# R41E to I70A: substitutions in a minibinder against the toxin YhaV

The target is toxin YhaV from Electrothrix; the chain shown may be one domain of it.

Target sequence: MSVDWNLLWHPLFEERFQGLLERVEELAKRDPDGFYSHRDYKFFESVSNCIEYRIVTGPGNKEFNLSTLGKKHKNWRRAKNGLPSRYRLFFQYSSRNTEIVLVWLNDEVSIRRAGHKKDVYEIFKKMLESNVIPNSYDELVKESNFTERFGS

Starting design, a 90-residue minibinder: QDDDDDEDQQEQQQDQQELDSLLELDDDDDSFAELRHRIWRRLQAKVARLKQRQANGDSGGNAELAELIIRQLRLYFLFMRFYSSRRRRQ

Co-folded model of the target and the binder:
Amino acid sequence: MSVDWNLLWHPLFEERFQGLLERVEELAKRDPDGFYSHRDYKFFESVSNCIEYRIVTGPGNKEFNLSTLGKKHKNWRRAKNGLPSRYRLFFQYSSRNTEIVLVWLNDEVSIRRAGHKKDVYEIFKKMLESNVIPNSYDELVKESNFTERFGS
Amino acid sequence: QDDDDDEDQQEQQQDQQELDSLLELDDDDDSFAELRHRIWRRLQAKVARLKQRQANGDSGGNAELAELIIRQLRLYFLFMRFYSSRRRRQ
């Protein structure tokens, strides 16, 4: 009973993940014998495994439930299993459209620190309140569903 | 008689076939997500093979396998960046 989910990338996730990929490429060039043991590769692999084997398997699964942001933001989901303990990957999805929008993966300055103003959930909530990240699924798709046809 | 060399050559051919498949995708192809998943799995398999070679104390061919992994990372990234704006609604 598998669903073939369409993945969309919000620019925030795209920029973050592109940076990870570039670091892993450089690491593999400099240390072909050991790059896979480096934490940067392990982090990249964990994020990719989380997407490919957990999120797209069932974005509505209860492991992704997120109640920390309050009632106004109840449609948000976050992955934490399979990621290092202080990291979260935030997303929304639509069963009607069979779409998943990957939105934000936090960095080292926004890790999980309960009660701290730089806690990952406090930072994400501030981005929602300041409209850096739209709260609605439709606006997220509009920002993510961009196919560049800018021609040469 | 070198099974590792034959395996590497076969993987290079498969990697080229996957790149060719990407270049020939069209807007109504339902296989995009499946190809993305396959590319990621094959990359993980190459990393697993490199880990096994190191665990066995065998460093022969590691630089070549790492180069294949780098090329596969770039292919995977192209798929992760290249996604159709056409959502398949039927």
């Amino acid at each position: 009973m598998s669903v073939d989910w369409n993945l969309l990338w919000h620019p925030l996730f795209e920029e973050r993940f592109q940076g990870l990929l570039e670091r892993v490429e450089e690491l593999a060039k400099r240390d072909p014998d050991g790059f896979y043991s480096h934490r940067d590769y392990k982090f990249f692999e964990s994020v990719s495994n989380c997407i490919e084997y957990r999120i797209v398997t069932g974005p509505g699964n209860k492991e992704f439930n997120l109640s920390t942001l309050g009632k106004k933001h109840k449609n948000w989901r976050r992955a934490k299993n399979g990621l290092p303990s202080r990291y979260r990957l935030f997303f929304q999805y639509s069963s009607r459209n069979t779409e998943i929008v990957l939105v934000w993966l936090n960095d080292e300055v926004s890790i999980r620190r309960a009660g701290h103003k730089k806690d990952v959930y406090e930072i994400f909530k501030k981005m929602l309140e300041s409209n850096v990240i739209p709260n609605s699924y439709d606006e997220l798709v509009k920002e993510s569903n961009f196919t560049e046809r800018f021609g040469s | 008689q070198d099974d590792d060399d034959d395996e590497d050559q076969q993987e290079q051919q498969q990697d080229q076939q996957e790149l060719d498949s990407l270049l020939e995708l069209d807007d109504d192809d339902d296989s995009f997500a499946e190809l993305r998943h396959r590319i990621w799995r094959r990359l993980q398999a190459k990393v697993a093979r490199l880990k096994q070679r190191q665990a066995n104390g065998d460093s022969g061919g590691n630089a070549e396998l790492a180069e294949l992994i780098i090329r596969q990372l770039r292919l995977y990234f192209l798929f992760m960046r290249f996604y159709s704006s056409r959502r398949r609604r039927q």

Structures and outcomes here are all computed: modelled interfaces, not measured affinities, decide whether a variant is called better or worse.

## R41E

The starting design is the first reference. What happens when R41, on the binder's second helix, becomes glutamate, turning a positive side chain into a negative one?

The modelled interaction gets stronger, and R41E is carried into the reference. Position 41 itself explains little: both arginine and glutamate only graze target Y53. The visible changes are at neighboring binder residues. H37 now packs against target Y53, while Q44 gives up hydrogen bonds to target N49 and Y53, gains one to target Y41 and settles against target E45. The gain may come through these neighbors, but the contacts don't settle it.

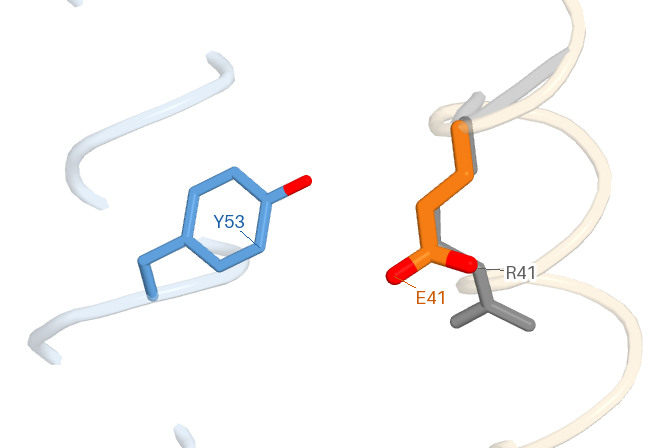
Close-up of R41E near target residue Y53, with the old side chain in gray, the new one in orange and the target in blue. Here and below, any dashes link polar atoms that lie close in one sampled model; the discussion ignores those that don't recur across predictions.

## R81W

R81 lies toward the end of the binder's third helix. What does replacing its long, charged side chain with a bulky aromatic one do?

The substitution is predicted to be neutral, so the reference keeps R81. The arginine packs against target W9, E14, F146 and R149 and forms a salt bridge with target E14, but it also sits close to the like charge of target R149. The tryptophan has no lasting contact with the target. One plausible reading is that losing the attraction to E14 is offset by losing the repulsion from R149.

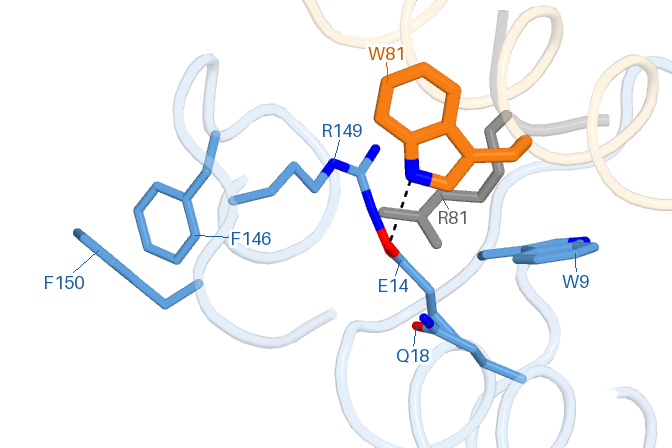
Close-up of R81W, with target residues W9, E14, Q18, F146, R149 and F150 drawn.

## R88A

Near the end of the same helix, R88 rests against target N145. How does the design fare when this arginine is cut back to alanine?

R88A is predicted to be beneficial and joins the reference. The contacts don't explain why, since they only shrink: A88 has no lasting contact with the target, and binder R81 no longer packs against target E14. What can be said is that the packing between R88 and N145 isn't needed for a good prediction.

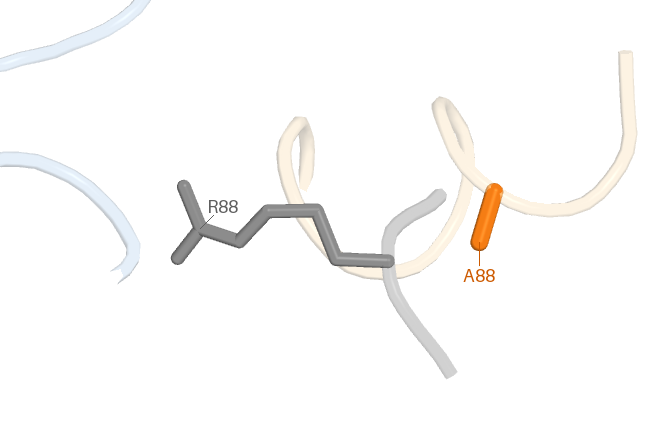
Close-up of R88A, with the old binder laid onto the new pose and no target residue close enough to be drawn.

## Q54V

Q54 sits at the end of the binder's second helix, near target D33 and Y36. Does valine, which is smaller and apolar, suit this spot better or worse than glutamine?

The modelled interaction gets stronger with valine, and the reference now carries Q54V. The glutamine had only slight contact with D33 and Y36 and made no hydrogen bond to either. V54 packs against D33. Because the polar group was doing no visible work, giving it up probably costs little, while the compact side chain makes a firmer contact.

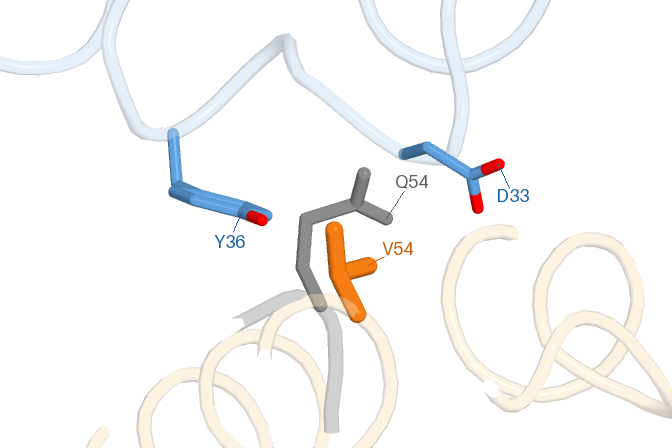
Close-up of Q54V, with target residues D33 and Y36 drawn.

## R89Q

R89 is the next-to-last residue of the binder. What follows from swapping its positive charge for a neutral, polar glutamine?

Almost nothing: the variant is predicted to be neutral, and R89 stays in the reference. Neither side chain holds a steady contact with the target, which fits the flat result.

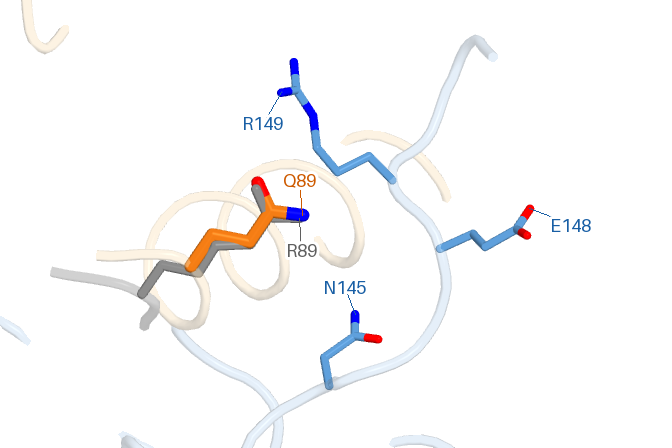
Close-up of R89Q, with target residues N145, E148 and R149 drawn.

## A66Q

A66, on the binder's third helix, packs against target P32. Could a longer side chain, able to form hydrogen bonds, make more of this place?

The modelled interaction gets much weaker, so A66 is retained. This is puzzling if contacts are simply counted. Q66 still packs against P32 and adds a hydrogen bond to target D33; elsewhere, binder H37 reaches target M1 and binder Y83 reaches target L7. The one listed loss is the packing of binder I70 against target E25. A likely reason is that a small residue fits beside P32 and a larger, polar one is costly there, though the contacts don't show that cost directly.

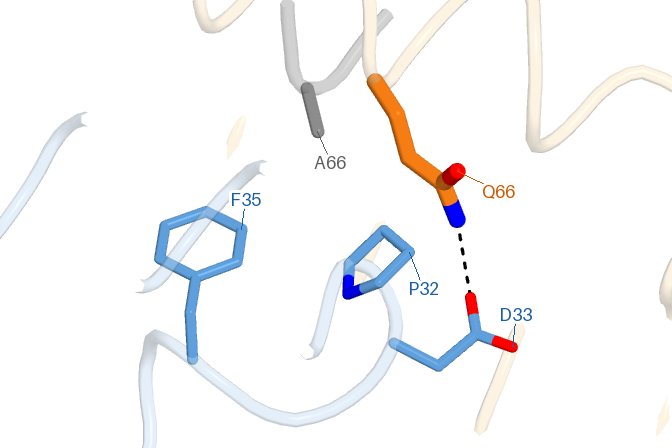
Close-up of A66Q, with target residues P32, D33 and F35 drawn.

## R74E

Also on the third helix, R74 forms a salt bridge with target E25. What does reversing the charge at this position do?

R74E is predicted to be deleterious, and the reference is unchanged. E74 puts a negative charge close to the negative E25, so attraction probably gives way to repulsion. The whole pose shifts as well. Binder H37 loses its hydrogen bond and packing with target E52, along with its packing against target Y53. Binder K51 gains a hydrogen bond to target Y41 and a salt bridge with target E45, and binder Q44 packs against Y53, but these new contacts don't rescue the prediction.

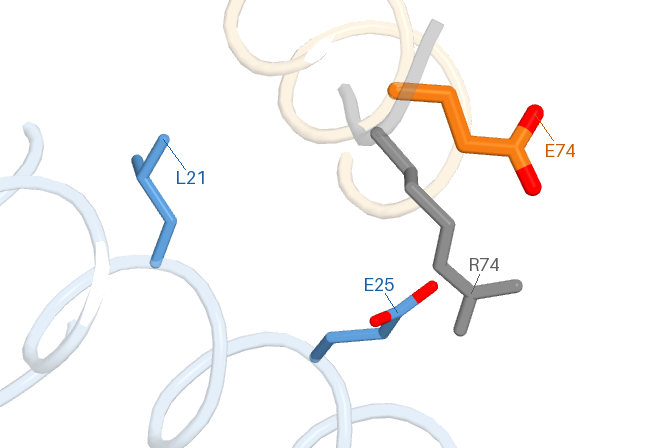
Close-up of R74E, with target residues L21 and E25 drawn.

## R36W

On the second helix, R36 packs against target L7 and E52 and forms a salt bridge with E52. Can tryptophan, large and aromatic but uncharged, take its place?

The modelled interaction gets much weaker, and R36 remains. The model no longer places the variant on the target with any confidence, so there are no new contacts to interpret. What is certain is that tryptophan can't form the salt bridge with E52, and that loss is a reasonable suspect.

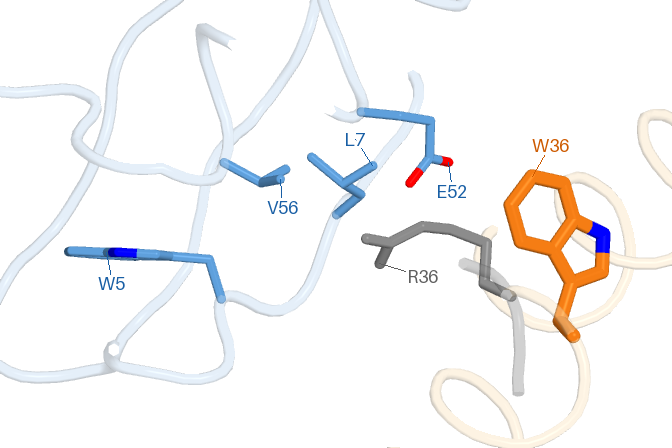
Close-up of R36W, laid onto the earlier design's pose, with target residues W5, L7, E52 and V56 drawn.

## R36N

What if the same arginine becomes asparagine, which is small and polar but also uncharged?

R36N is predicted to be strongly deleterious, and the reference stays as it was. Here too the predicted placement is unreliable. Tryptophan and asparagine differ greatly in size and polarity, but both lack the positive charge that R36 offers E52. That shared feature makes the charge the simplest explanation for both results.

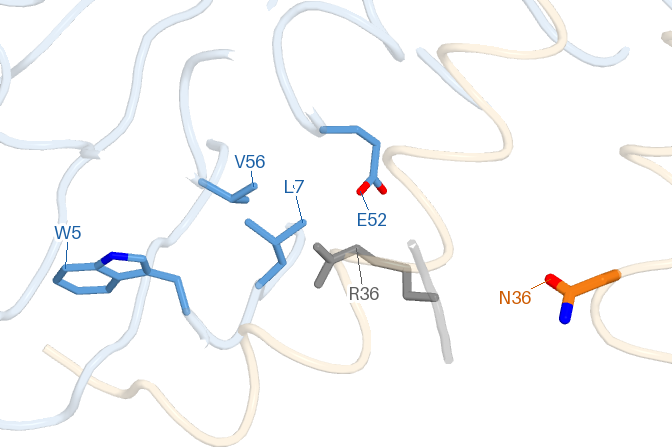
Close-up of R36N, laid onto the earlier design's pose, with target residues W5, L7, E52 and V56 drawn.

## Q44H

Q44, on the second helix, now has only light contact with target E45 and N49. Would histidine, with its polar ring, be an improvement?

It is predicted to be strongly deleterious, so Q44 stays. Yet H44 appears well engaged, with hydrogen bonds to target N49 and Y53 and packing against Y53. The contacts don't explain the drop. They do show that extra hydrogen bonds in a model needn't bring a better overall prediction.

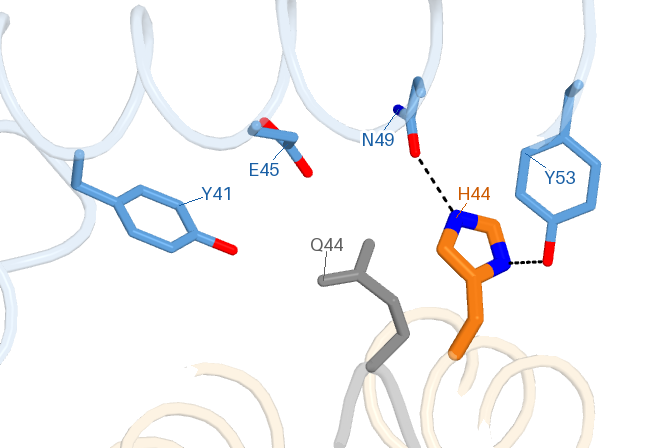
Close-up of Q44H, with target residues Y41, E45, N49 and Y53 drawn.

## W40L

W40 is a broad contact point on the second helix: it packs against target F44, E45, S48, E52 and Y53 and hydrogen-bonds to target N49. Can leucine, also hydrophobic but smaller, do the same job?

The modelled interaction gets much weaker, and W40 is kept. With leucine, the model finds no trustworthy placement on the target. Leucine's side chain is smaller, lacks an aromatic ring and can't form a hydrogen bond, so it probably can't replace what tryptophan provides across this patch.

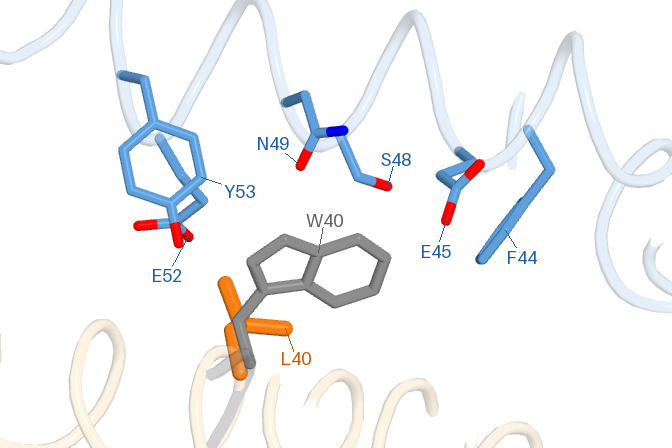
Close-up of W40L, laid onto the earlier design's pose, with target residues F44, E45, S48, N49, E52 and Y53 drawn.

## L50I

L50, on the second helix, packs against target F35 and Y36. Does it matter if the side chain keeps its size and apolar character but is branched differently, as in isoleucine?

It does: L50I is predicted to be beneficial and enters the reference. I50 keeps the same two aromatic partners, so the local contacts don't account for the gain. New ones appear on the third helix, where binder S84 packs against target F146, the side chain of S85 hydrogen-bonds to the backbone of F146, and R87 packs against target V141. How a change at position 50 would bring these about is unclear.

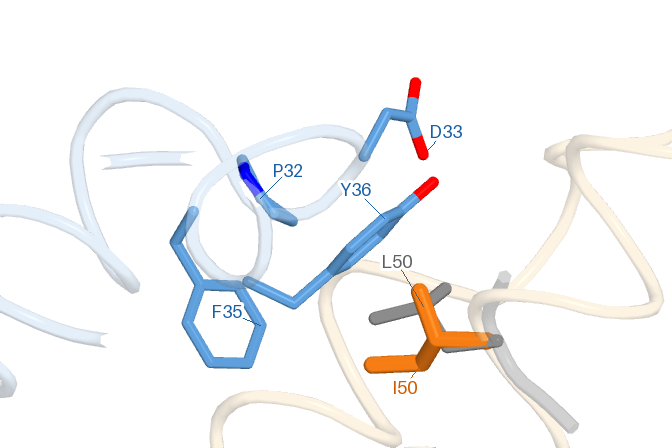
Close-up of L50I, with target residues P32, D33, F35 and Y36 drawn.

## F77R

F77, on the third helix, packs against target W9, F17, Q18, L21 and F44. What does arginine do in this largely hydrophobic setting?

The modelled interaction gets weaker, and F77 stays. R77 still packs against Q18 and L21 and gains a salt bridge with target E25, but contact with the aromatic residues W9, F17 and F44 is gone. Nearby, binder L73 trades target L21 for E25, binder M80 loses target L7, and binder R81 loses its packing against target E14. The new salt bridge probably doesn't repay the lost hydrophobic packing.

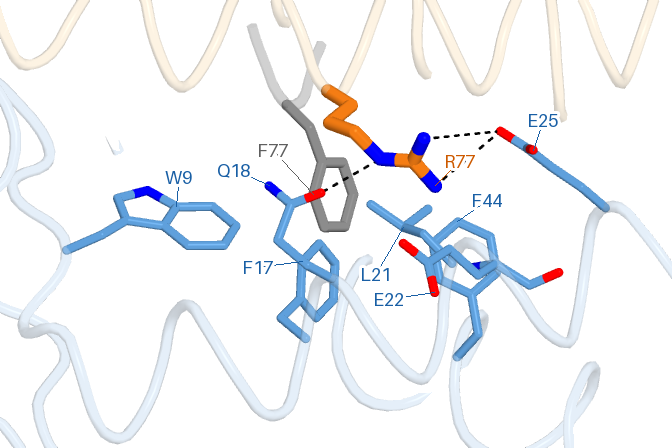
Close-up of F77R, with target residues W9, F17, Q18, L21, E22, E25 and F44 drawn.

## K46L

K46 is on the second helix but has no steady contact with the target. Does exchanging its charge for an apolar leucine change anything?

The variant is predicted to be neutral, and K46 is kept. L46 doesn't touch the target steadily either. Contacts shift elsewhere in both directions: binder A33 meets target D4, the side chain of R36 hydrogen-bonds to the backbone of target W5, and R74 packs against target E25, while I50 loses target F35 and A88 loses target K142 and S144. An even result is unsurprising.

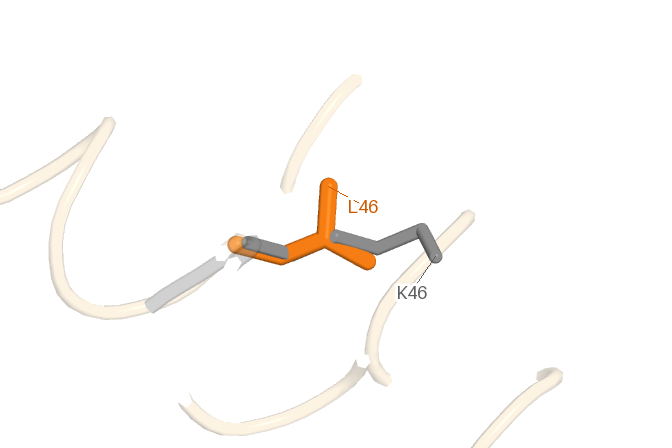
Close-up of K46L, with no target residue close enough to be drawn.

## I70A

I70, on the third helix, packs against target V24, E25 and A28. What remains if it is trimmed to alanine?

Too little, it seems: the modelled interaction gets much weaker, and I70 stays. A70 touches only E25, so the apolar contacts with V24 and A28 disappear, most likely because alanine is too small to reach them. Farther along the helix, binder S84 loses target L8 and F146, and S85 loses its hydrogen bond to the F146 backbone. Binder A33 gains target D4, which doesn't compensate.

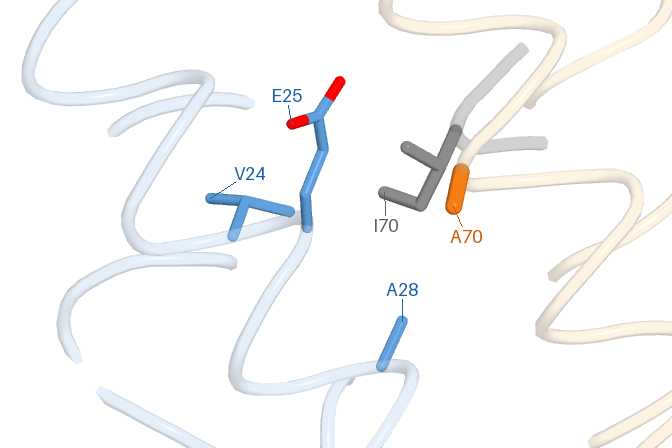
Close-up of I70A, with target residues V24, E25 and A28 drawn.

## The design with R41E, R88A, Q54V and L50I

The best design combines these four substitutions, and its predicted interaction is far stronger than that of the starting design.

Final design: QDDDDDEDQQEQQQDQQELDSLLELDDDDDSFAELRHRIWERLQAKVARIKQRVANGDSGGNAELAELIIRQLRLYFLFMRFYSSRRARQ

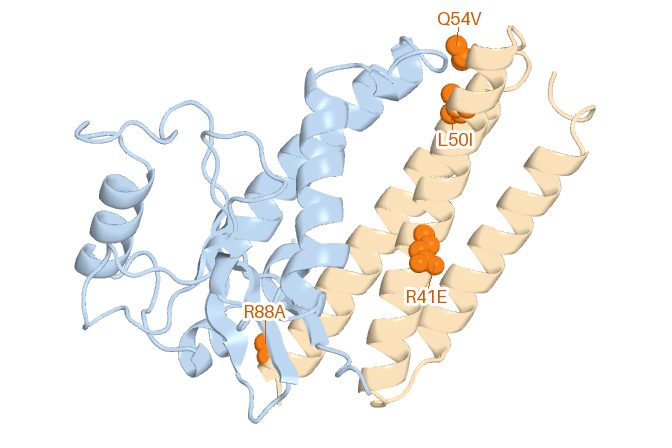
The whole final complex, with the target in pale blue, the binder in pale orange and the side chains that differ from the start as orange spheres.

## What this target wants from a binder

The predictions favor two helices that share the work. On the second, position 40 calls for a tryptophan against target F44, S48, E52 and Y53, and position 36 for a positive charge facing E52. Position 50 favors isoleucine over leucine beside F35 and Y36, and position 54 a small apolar residue over glutamine. Position 44 is best left as glutamine, for reasons the contacts don't reveal.

On the third helix, the predictions favor hydrophobic side chains with real bulk at 70 and 77, a positive charge at 74 opposite E25, and a small residue at 66 beside P32.

What they advise against is removing or reversing a charge that faces E52 or E25, putting a charge where F77 meets aromatic residues, or shrinking W40 or I70. More contacts aren't always better: A66Q and Q44H both add hydrogen bonds and fare much worse. The edges are more forgiving, since changes at 46, 81 and 89 are neutral and R88 is better as alanine. The benefit of glutamate at 41 is predicted too, but its cause remains open.